User: What surface does the nanobody cover on this GntR family regulatory protein from Pseudonocardia?

Target sequence: MSSASNGTGERPDLFNALAHPLREQIRNGRFAAGALLPSESELARAAGTKRYSIRKALLLLQNEGLIEPVAGRGWAVVDQAVGRSGLLPRYRQIAEELRDGTVTGLLAPGSALPSETELMAAYGVSRATVRRALVVLESDGLISTYPGKGRYVRHR

Starting nanobody: QVQLVESGGGSVQAGGSLRLSCAASGQTSSIKAVGWFRQAPGKEREGVAALIIALGITYYADSVKGRFTVSLDNAKNTVYLQMNSLKPEDTALYYCAAGTRVSFRLPREEVYDYWGQGTQVTVSA

In silico complex, binder last:
């Protein structure tokens, strides 16, 4: 194991120091459950450090179960409020429930989805969590997003 | 805990109307979905109407669509089922049900955590 890596310029106590304010923002809700964190580059700029050091701090937070990687999207705060299924993060549960709506026809093809505000109220979650669920539906081809107009159930 | 009490059942001639009420008490702020189910003698209980409260999305079984209307009075914590153009085949014990999560599988009994004791509706020819 590398015991004295000086090429990247950081020590493990530096990584813990960088992780601490992020951990506190997760615990106090400033970074909402299910939300994506700012990018590694944005976090590095805000902290006045290298992206490598921020990545190491994020890995510490992942090991603590506070965040998880989202393929192609960066890092998300783990949604500790697992729903009745008990098996999935809240944004995935919401996405599966909305998918059920498209399958059952209660969310009819061509119709508008409930607004982000309505979904936030219905599920008791942040806008970020709702948006994350809607990204899943869009990536699965179930809805289309029209900026300024909302989201609509695709015809299949 | 949530308690549900149905009322408004009774006997009516075919073509008539009845309005069922379901009063909810207890931790009612936790309720996200409400539904009406019915069970005729010798048959399985079936979902007939339901509502996702915060989204205003309703479900109706094909057999009652256009004749039954589910609604909610938040001020009274009461769910209603307006039943019009009643037929003898609507004769059943009607149950109110409430669930604590948003679900689009509304006719499924697993969605609902709380159930009333039922109110009888009898429609004579």
């Amino acid at each position: 194991m590398s015991s004295a890596s000086n090429g990247t310029g950081e020590r493990p106590d530096l990584f813990n120091a960088l992780a601490h304010p992020l951990r506190e923002q997760i615990r106090n809700g400033r970074f909402a459950a299910g939300a994506l964190l700012p990018s590694e580059s944005e976090l590095a700029r805000a902290a006045g450090t290298k992206r490598y050091s921020i990545r190491k701090a994020l890995l510490l937070l992942q090991n603590e179960g506070l965040i998880e990687p989202v393929a192609g999207r960066g890092w998300a705060v783990v949604d500790q409020a697992v729903g009745r299924s008990g098996l999935l993060p809240r944004y995935r549960q919401i996405a599966e429930e909305l998918r059920d709506g498209t399958v059952t026809g209660l969310l009819a093809p061509g119709s508008a989805l409930p607004s982000e505000t309505e979904l936030m109220a219905a599920y008791g979650v942040s806008r970020a969590t709702v948006r994350r669920a809607l990204v899943v539906l869009e990536s699965d081809g179930l809805i289309s997003t029209y900026p300024g107009k909302g989201r609509y159930v695709r015809h299949r | 805990q949530v308690q549900l009490v149905e009322s408004g059942g009774g006997s009516v001639q075919a073509g008539g109307s009845l309005r069922l009420s379901c009063a909810a008490s207890g931790q009612t702020s936790s309720i996200k979905a409400v539904g009406w189910f019915r069970q005729a003698p010798g048959k399985e209980r079936e979902g007939v109407a339901a509502l996702i409260i915060a989204l205003g999305i309703t479900y109706y079984a094909d057999s009652v669509k256009g004749r039954f209307t589910v609604s909610l009075d938040n001020a009274k914590n009461t769910v209603y089922l307006q039943m019009n153009s009643l037929k003898p085949e609507d004769t059943a014990l009607y149950y109110c049900a409430a669930g604590t999560r948003v679900s689009f599988r509304l006719p499924r009994e697993e969605v609902y955590d709380y159930w009333g004791q039922g109110t009888q509706v009898t429609v004579s020819a």

Reply: Its CDR2 and CDR3 loops cover two helical stretches of the target, around E97 to G101 and E118 to Y123, plus the loop residues L106, L107 and P114. Numbering runs sequentially along each chain, without an antibody scheme. All structures and binding effects here are model predictions, and experiments might show something different.

User: What happens with the binder substitutions L55R and V102A?

Reply: L55 in CDR2 rests against target P114, E118 and A122, and V102 in CDR3 against A122 and Y123. Predicted affinity falls sharply, and no reliable pose emerges. Both substitutions probably weaken nonpolar packing around A122, but their effects cannot be separated.

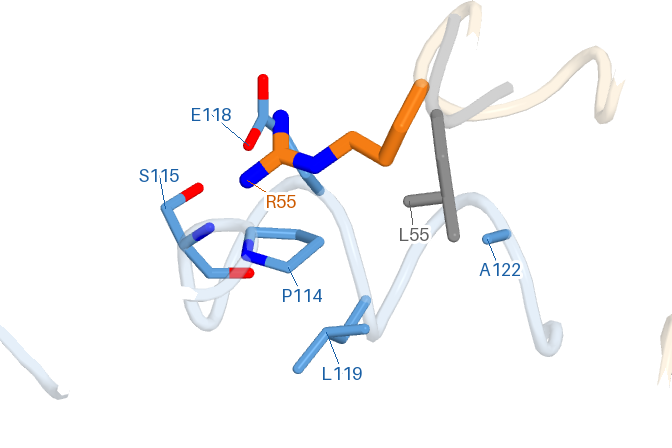
L55R overlaid on the parent pose near P114, E118 and A122, with the old side chain gray, the new one orange and target residues blue. Throughout, dashed lines are the polar contacts of just the one model drawn; the text goes by what most predictions agree on, which may be fewer bonds.

User: How about I57S with L106G?

Reply: Binder I57 grazes target L106, L107 and P114, while the binder's own L106 lies against target L106. This variant is strongly disfavored by the calculation and has no dependable pose. Removing two greasy side chains may leave the target's leucines poorly covered.

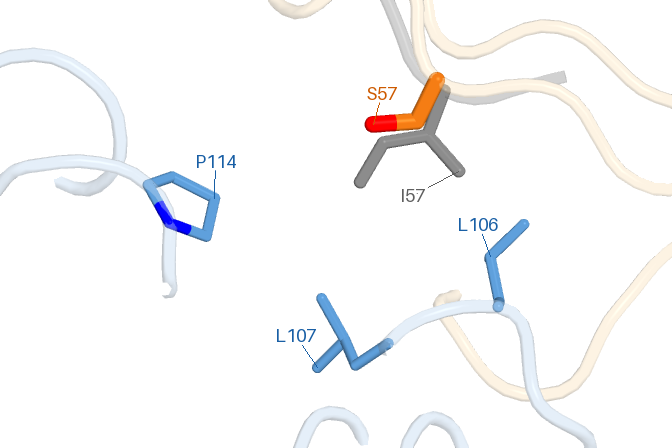
I57S beside target L106, L107 and P114.

User: And G56N with T58R?

Reply: In CDR2, G56 has no lasting target contact and T58 only brushes target L106. The pair is predicted to bind better, so it becomes the parent sequence. N56 and R58 touch no more than their predecessors, but neighboring I57 now packs against target L106. A subtle shift of the loop may be responsible.

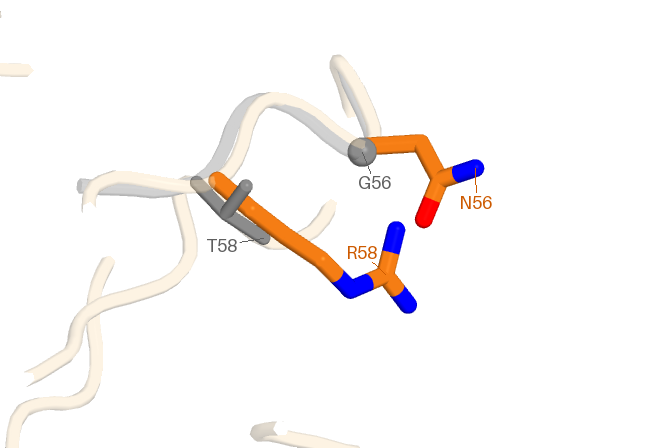
T58R and G56N, with no target residue close enough to draw.

User: What do R58F and F104H do to that parent?

Reply: R58 skims target L106, while F104 in CDR3 nestles among target E97, L98, D100, G101, L106 and L107. Predicted affinity decreases steeply, leaving no credible pose. A smaller, more polar histidine plausibly suits that leucine-lined site poorly, though R58F may contribute.

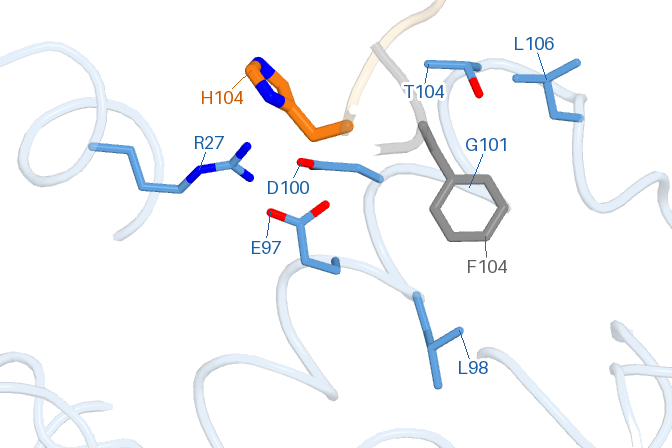
F104H overlaid on the parent pose near target E97, L98, D100, G101 and L106.

User: What about F104W alone?

Reply: It replaces the same ring, set between the target's E97 helix and loop leucines, and is predicted to bind worse. Tryptophan keeps those contacts and adds hydrogen bonds to the target's E97 backbone and Y123. The contacts don't explain the loss; perhaps the larger ring fits less comfortably.

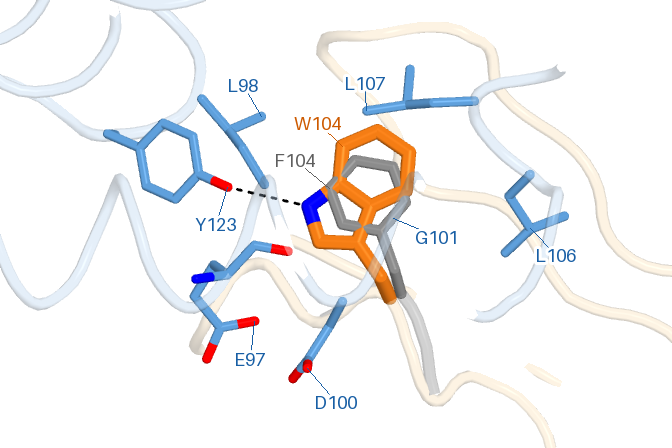
F104W among target E97, L98, D100, G101, L106, L107 and Y123.

User: How does Y59L with S103G fare?

Reply: Binder Y59 leans on target L106, and S103 has no regular partner. The substitutions are predicted to destabilize the complex greatly, and the pose becomes uncertain. Losing the aromatic face could matter, as could a flexible glycine right beside F104.

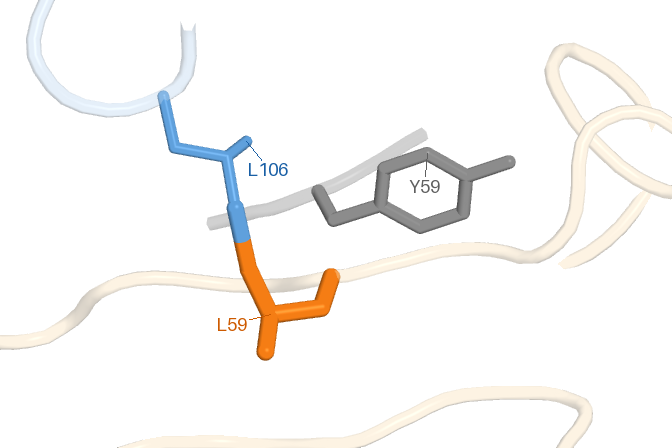
Y59L next to target L106.

User: And A54N with S103Y?

Reply: A54 in CDR2 sits against target A122, while S103 makes no sustained contact. Predicted affinity falls a long way, with no trustworthy pose to inspect. Both replacements are larger, so crowding is possible at either position.

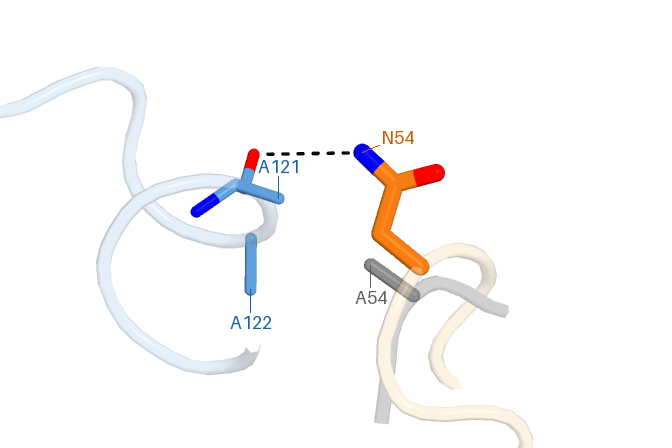
A54N near target A121 and A122.

User: What does V102T do?

Reply: V102 touches target A122 and Y123. With threonine, predicted affinity is essentially unchanged, and the parent sequence stays. T102 preserves the packing and hydrogen-bonds to the target's A122 backbone, while the binder's F104 backbone gains a hydrogen bond to target E97. These bonds may only repay the cost of taking polar groups out of water.

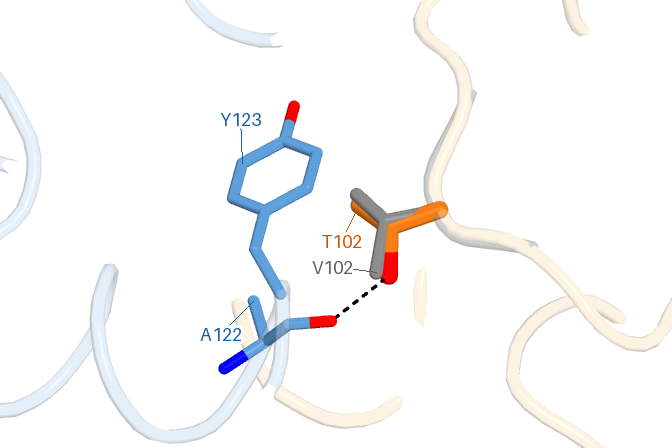
V102T beside target A122 and Y123, with the parent overlaid on the variant's pose.

User: What about K32F, in CDR1?

Reply: K32 makes only glancing contact with target A122. The calculation heavily disfavors phenylalanine here and yields no clear pose. So faint an original contact doesn't explain so large an effect.

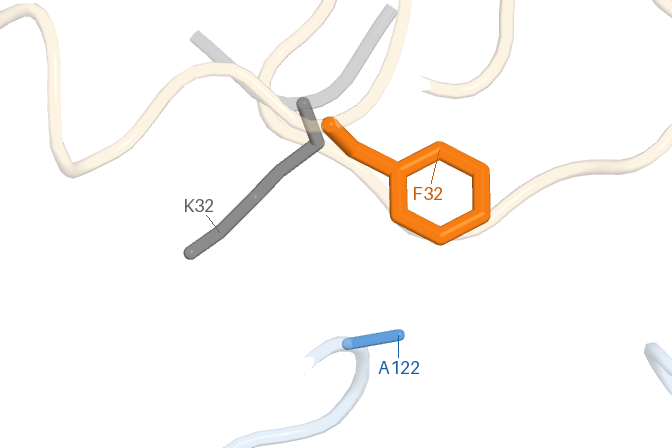
K32F near target A122.

User: And A54V with R105K?

Reply: A54 meets target A122, and R105 in CDR3 both packs against target D100 and forms a salt bridge with it. Predicted affinity decreases. V54 reaches target A121 as well as A122, while K105 keeps the salt bridge but loses the packing. Arginine's broad, flat tip may suit D100 better, or valine may crowd the helix.

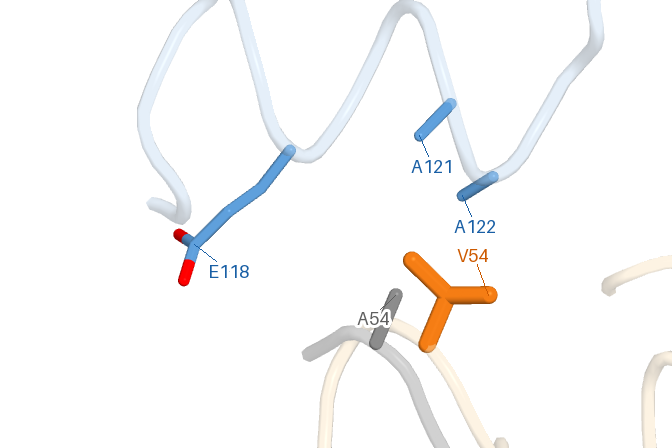
A54V facing target E118, A121 and A122.

User: What happens with L55N?

Reply: L55 spans target P114, E118 and A122. The variant is predicted to bind far worse and cannot be placed with confidence. Asparagine is close to leucine in size but polar, which suggests that this patch needs a hydrophobic partner. That would also fit the variant containing L55R.

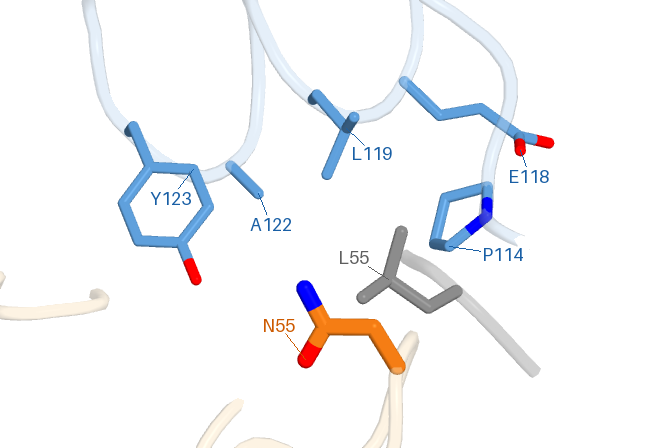
L55N among target P114, E118, L119, A122 and Y123.

User: How about R58I with V102L?

Reply: R58 lies at the fringe of target L106, and V102 lies on target A122 and Y123. Predicted affinity holds about level, so the parent sequence is retained. Each new side chain touches the same residues as before. Both positions seem to allow some latitude, unless opposing effects cancel.

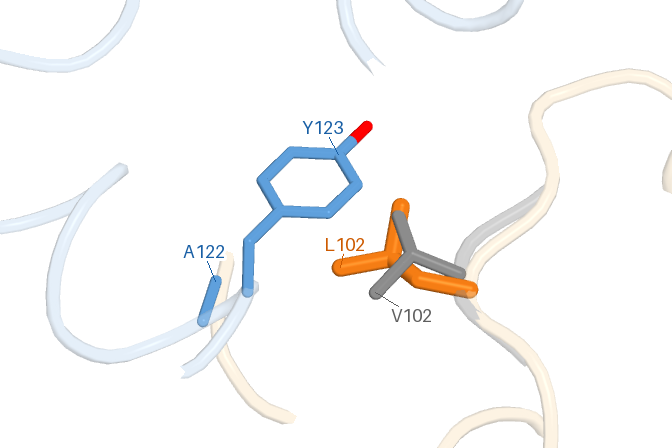
V102L against target A122 and Y123.

User: And S103K with P107A?

Reply: Neither of these CDR3 residues has a persistent target contact. Predicted affinity rises, and this variant becomes the parent sequence. K103 lies along target E97 and forms a salt bridge with it, while A107 remains out of contact. The new charge pair is a plausible cause, though replacing proline could also help the loop settle.

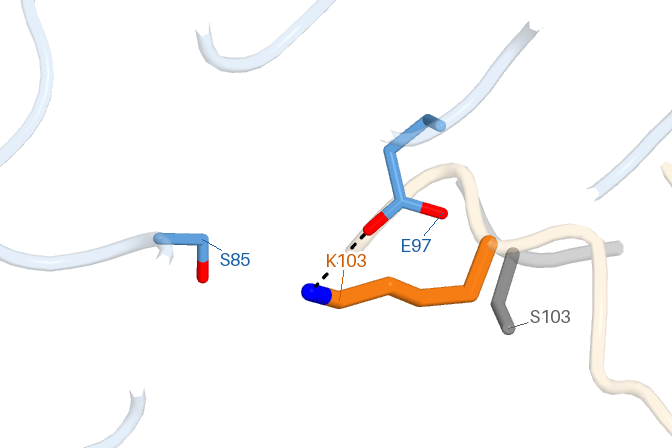
S103K near target S85 and E97.

User: What does F104R do?

Reply: F104 still contacts target E97, L98, D100, G101, L106 and L107. Arginine is predicted to destabilize the complex severely, and no convincing pose remains. Despite the two nearby acids, the site apparently needs a nonpolar ring against its leucines more than a positive charge.

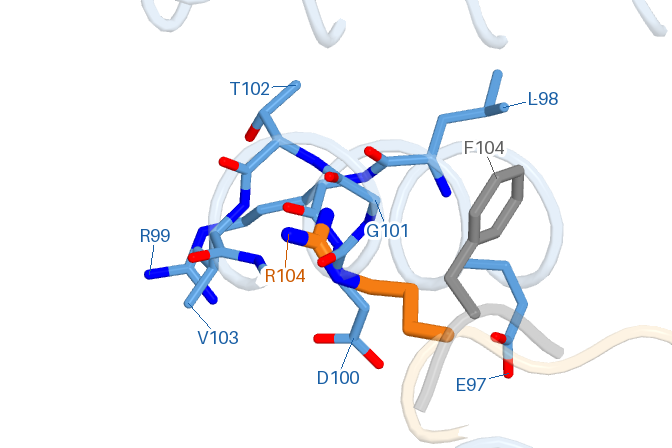
F104R overlaid on the parent pose beside target residues E97 through T104.

User: What about A33I?

Reply: A33 in CDR1 has no steady contact with the target. The substitution is favored by the calculation and joins the parent sequence. I33 makes no steady contact either, so the interface offers no direct explanation. It might brace the binding loops from within the nanobody.

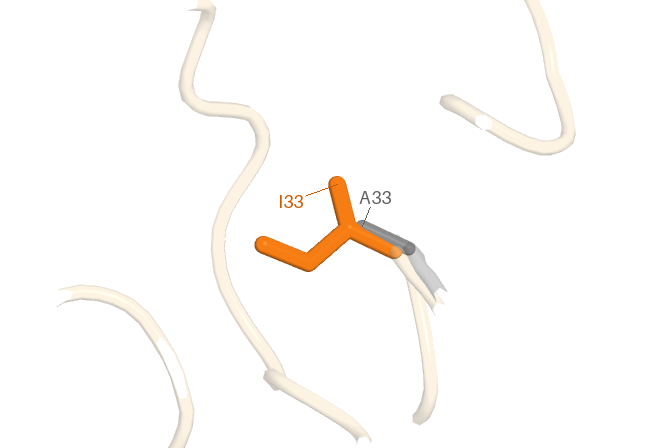
A33I, with no target residue near enough to show.

User: How does Y59H with R105N fare?

Reply: Y59 packs against target L106, and R105 pairs with target D100. Predicted affinity decreases markedly. H59 still rests on that leucine, but N105 only grazes target D100 and T104, and the salt bridge is gone. Losing that charge pair is a likely cause, although histidine may share the blame.

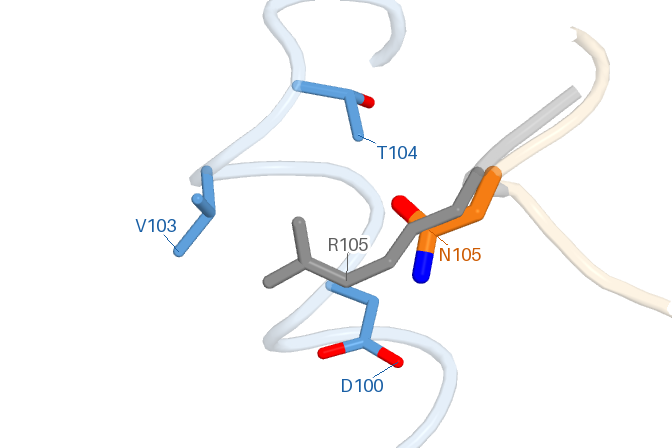
R105N near target D100, V103 and T104.

User: And V102R with F104Y?

Reply: V102 covers target A122 and Y123, and F104 occupies the site around target L98 and G101. This variant is predicted to bind much worse, with no well-defined pose. A long charged side chain and an added hydroxyl could each disrupt close nonpolar packing.

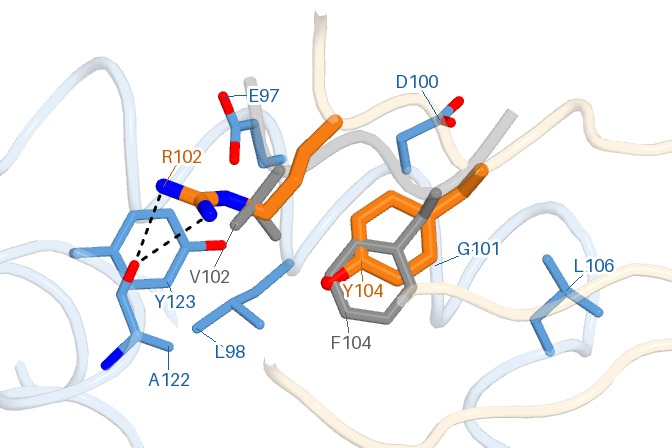
F104Y and V102R near target E97, L98, D100, G101, L106, A122 and Y123.

User: Which design is best overall, and what does this target want from a binder?

Reply: The best carries A33I, G56N, T58R, S103K and P107A. It has a confidently modelled interface and is predicted to bind far better than the starting nanobody.

Final sequence: QVQLVESGGGSVQAGGSLRLSCAASGQTSSIKIVGWFRQAPGKEREGVAALIIALNIRYYADSVKGRFTVSLDNAKNTVYLQMNSLKPEDTALYYCAAGTRVKFRLAREEVYDYWGQGTQVTVSA

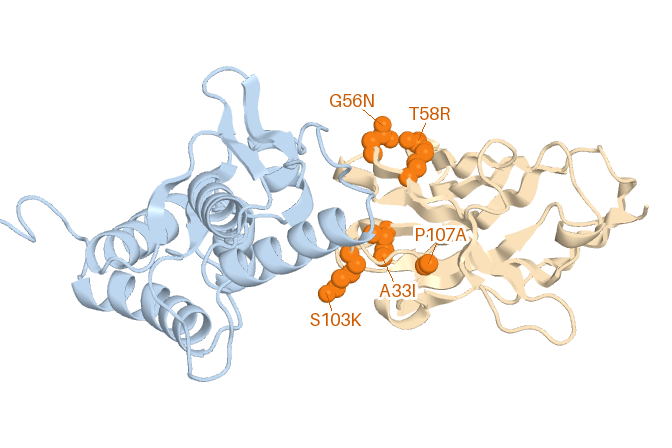
The final complex, with the target pale blue, the binder pale orange and side chains that differ from the start as orange spheres.

The predictions favor a hydrophobic center with positive charges beside it. Binder F104 sits among target L98, G101, L106 and L107, and is preferred to both tryptophan and arginine. L55 supplies a nonpolar side chain for target P114, E118, L119 and A122. Binder I57, Y59 and L106 surround target L106, while A54 meets target A122, though these were changed only in pairs. Position 102, facing target A122 and Y123, accepts valine, threonine and apparently leucine.

For the target's acids, the favored design offers K103 to E97 and R105 to D100. It also keeps I33, N56, R58 and A107, which have little or no direct contact.

The calculations argue against polar or charged replacements at binder positions 55 and 104, and against phenylalanine at 32. Less certainly, since the substitutions came in pairs, they discourage enlarging A54, trimming the side chains around target L106 or replacing R105. Extra hydrogen bonds alone do not guarantee higher predicted affinity.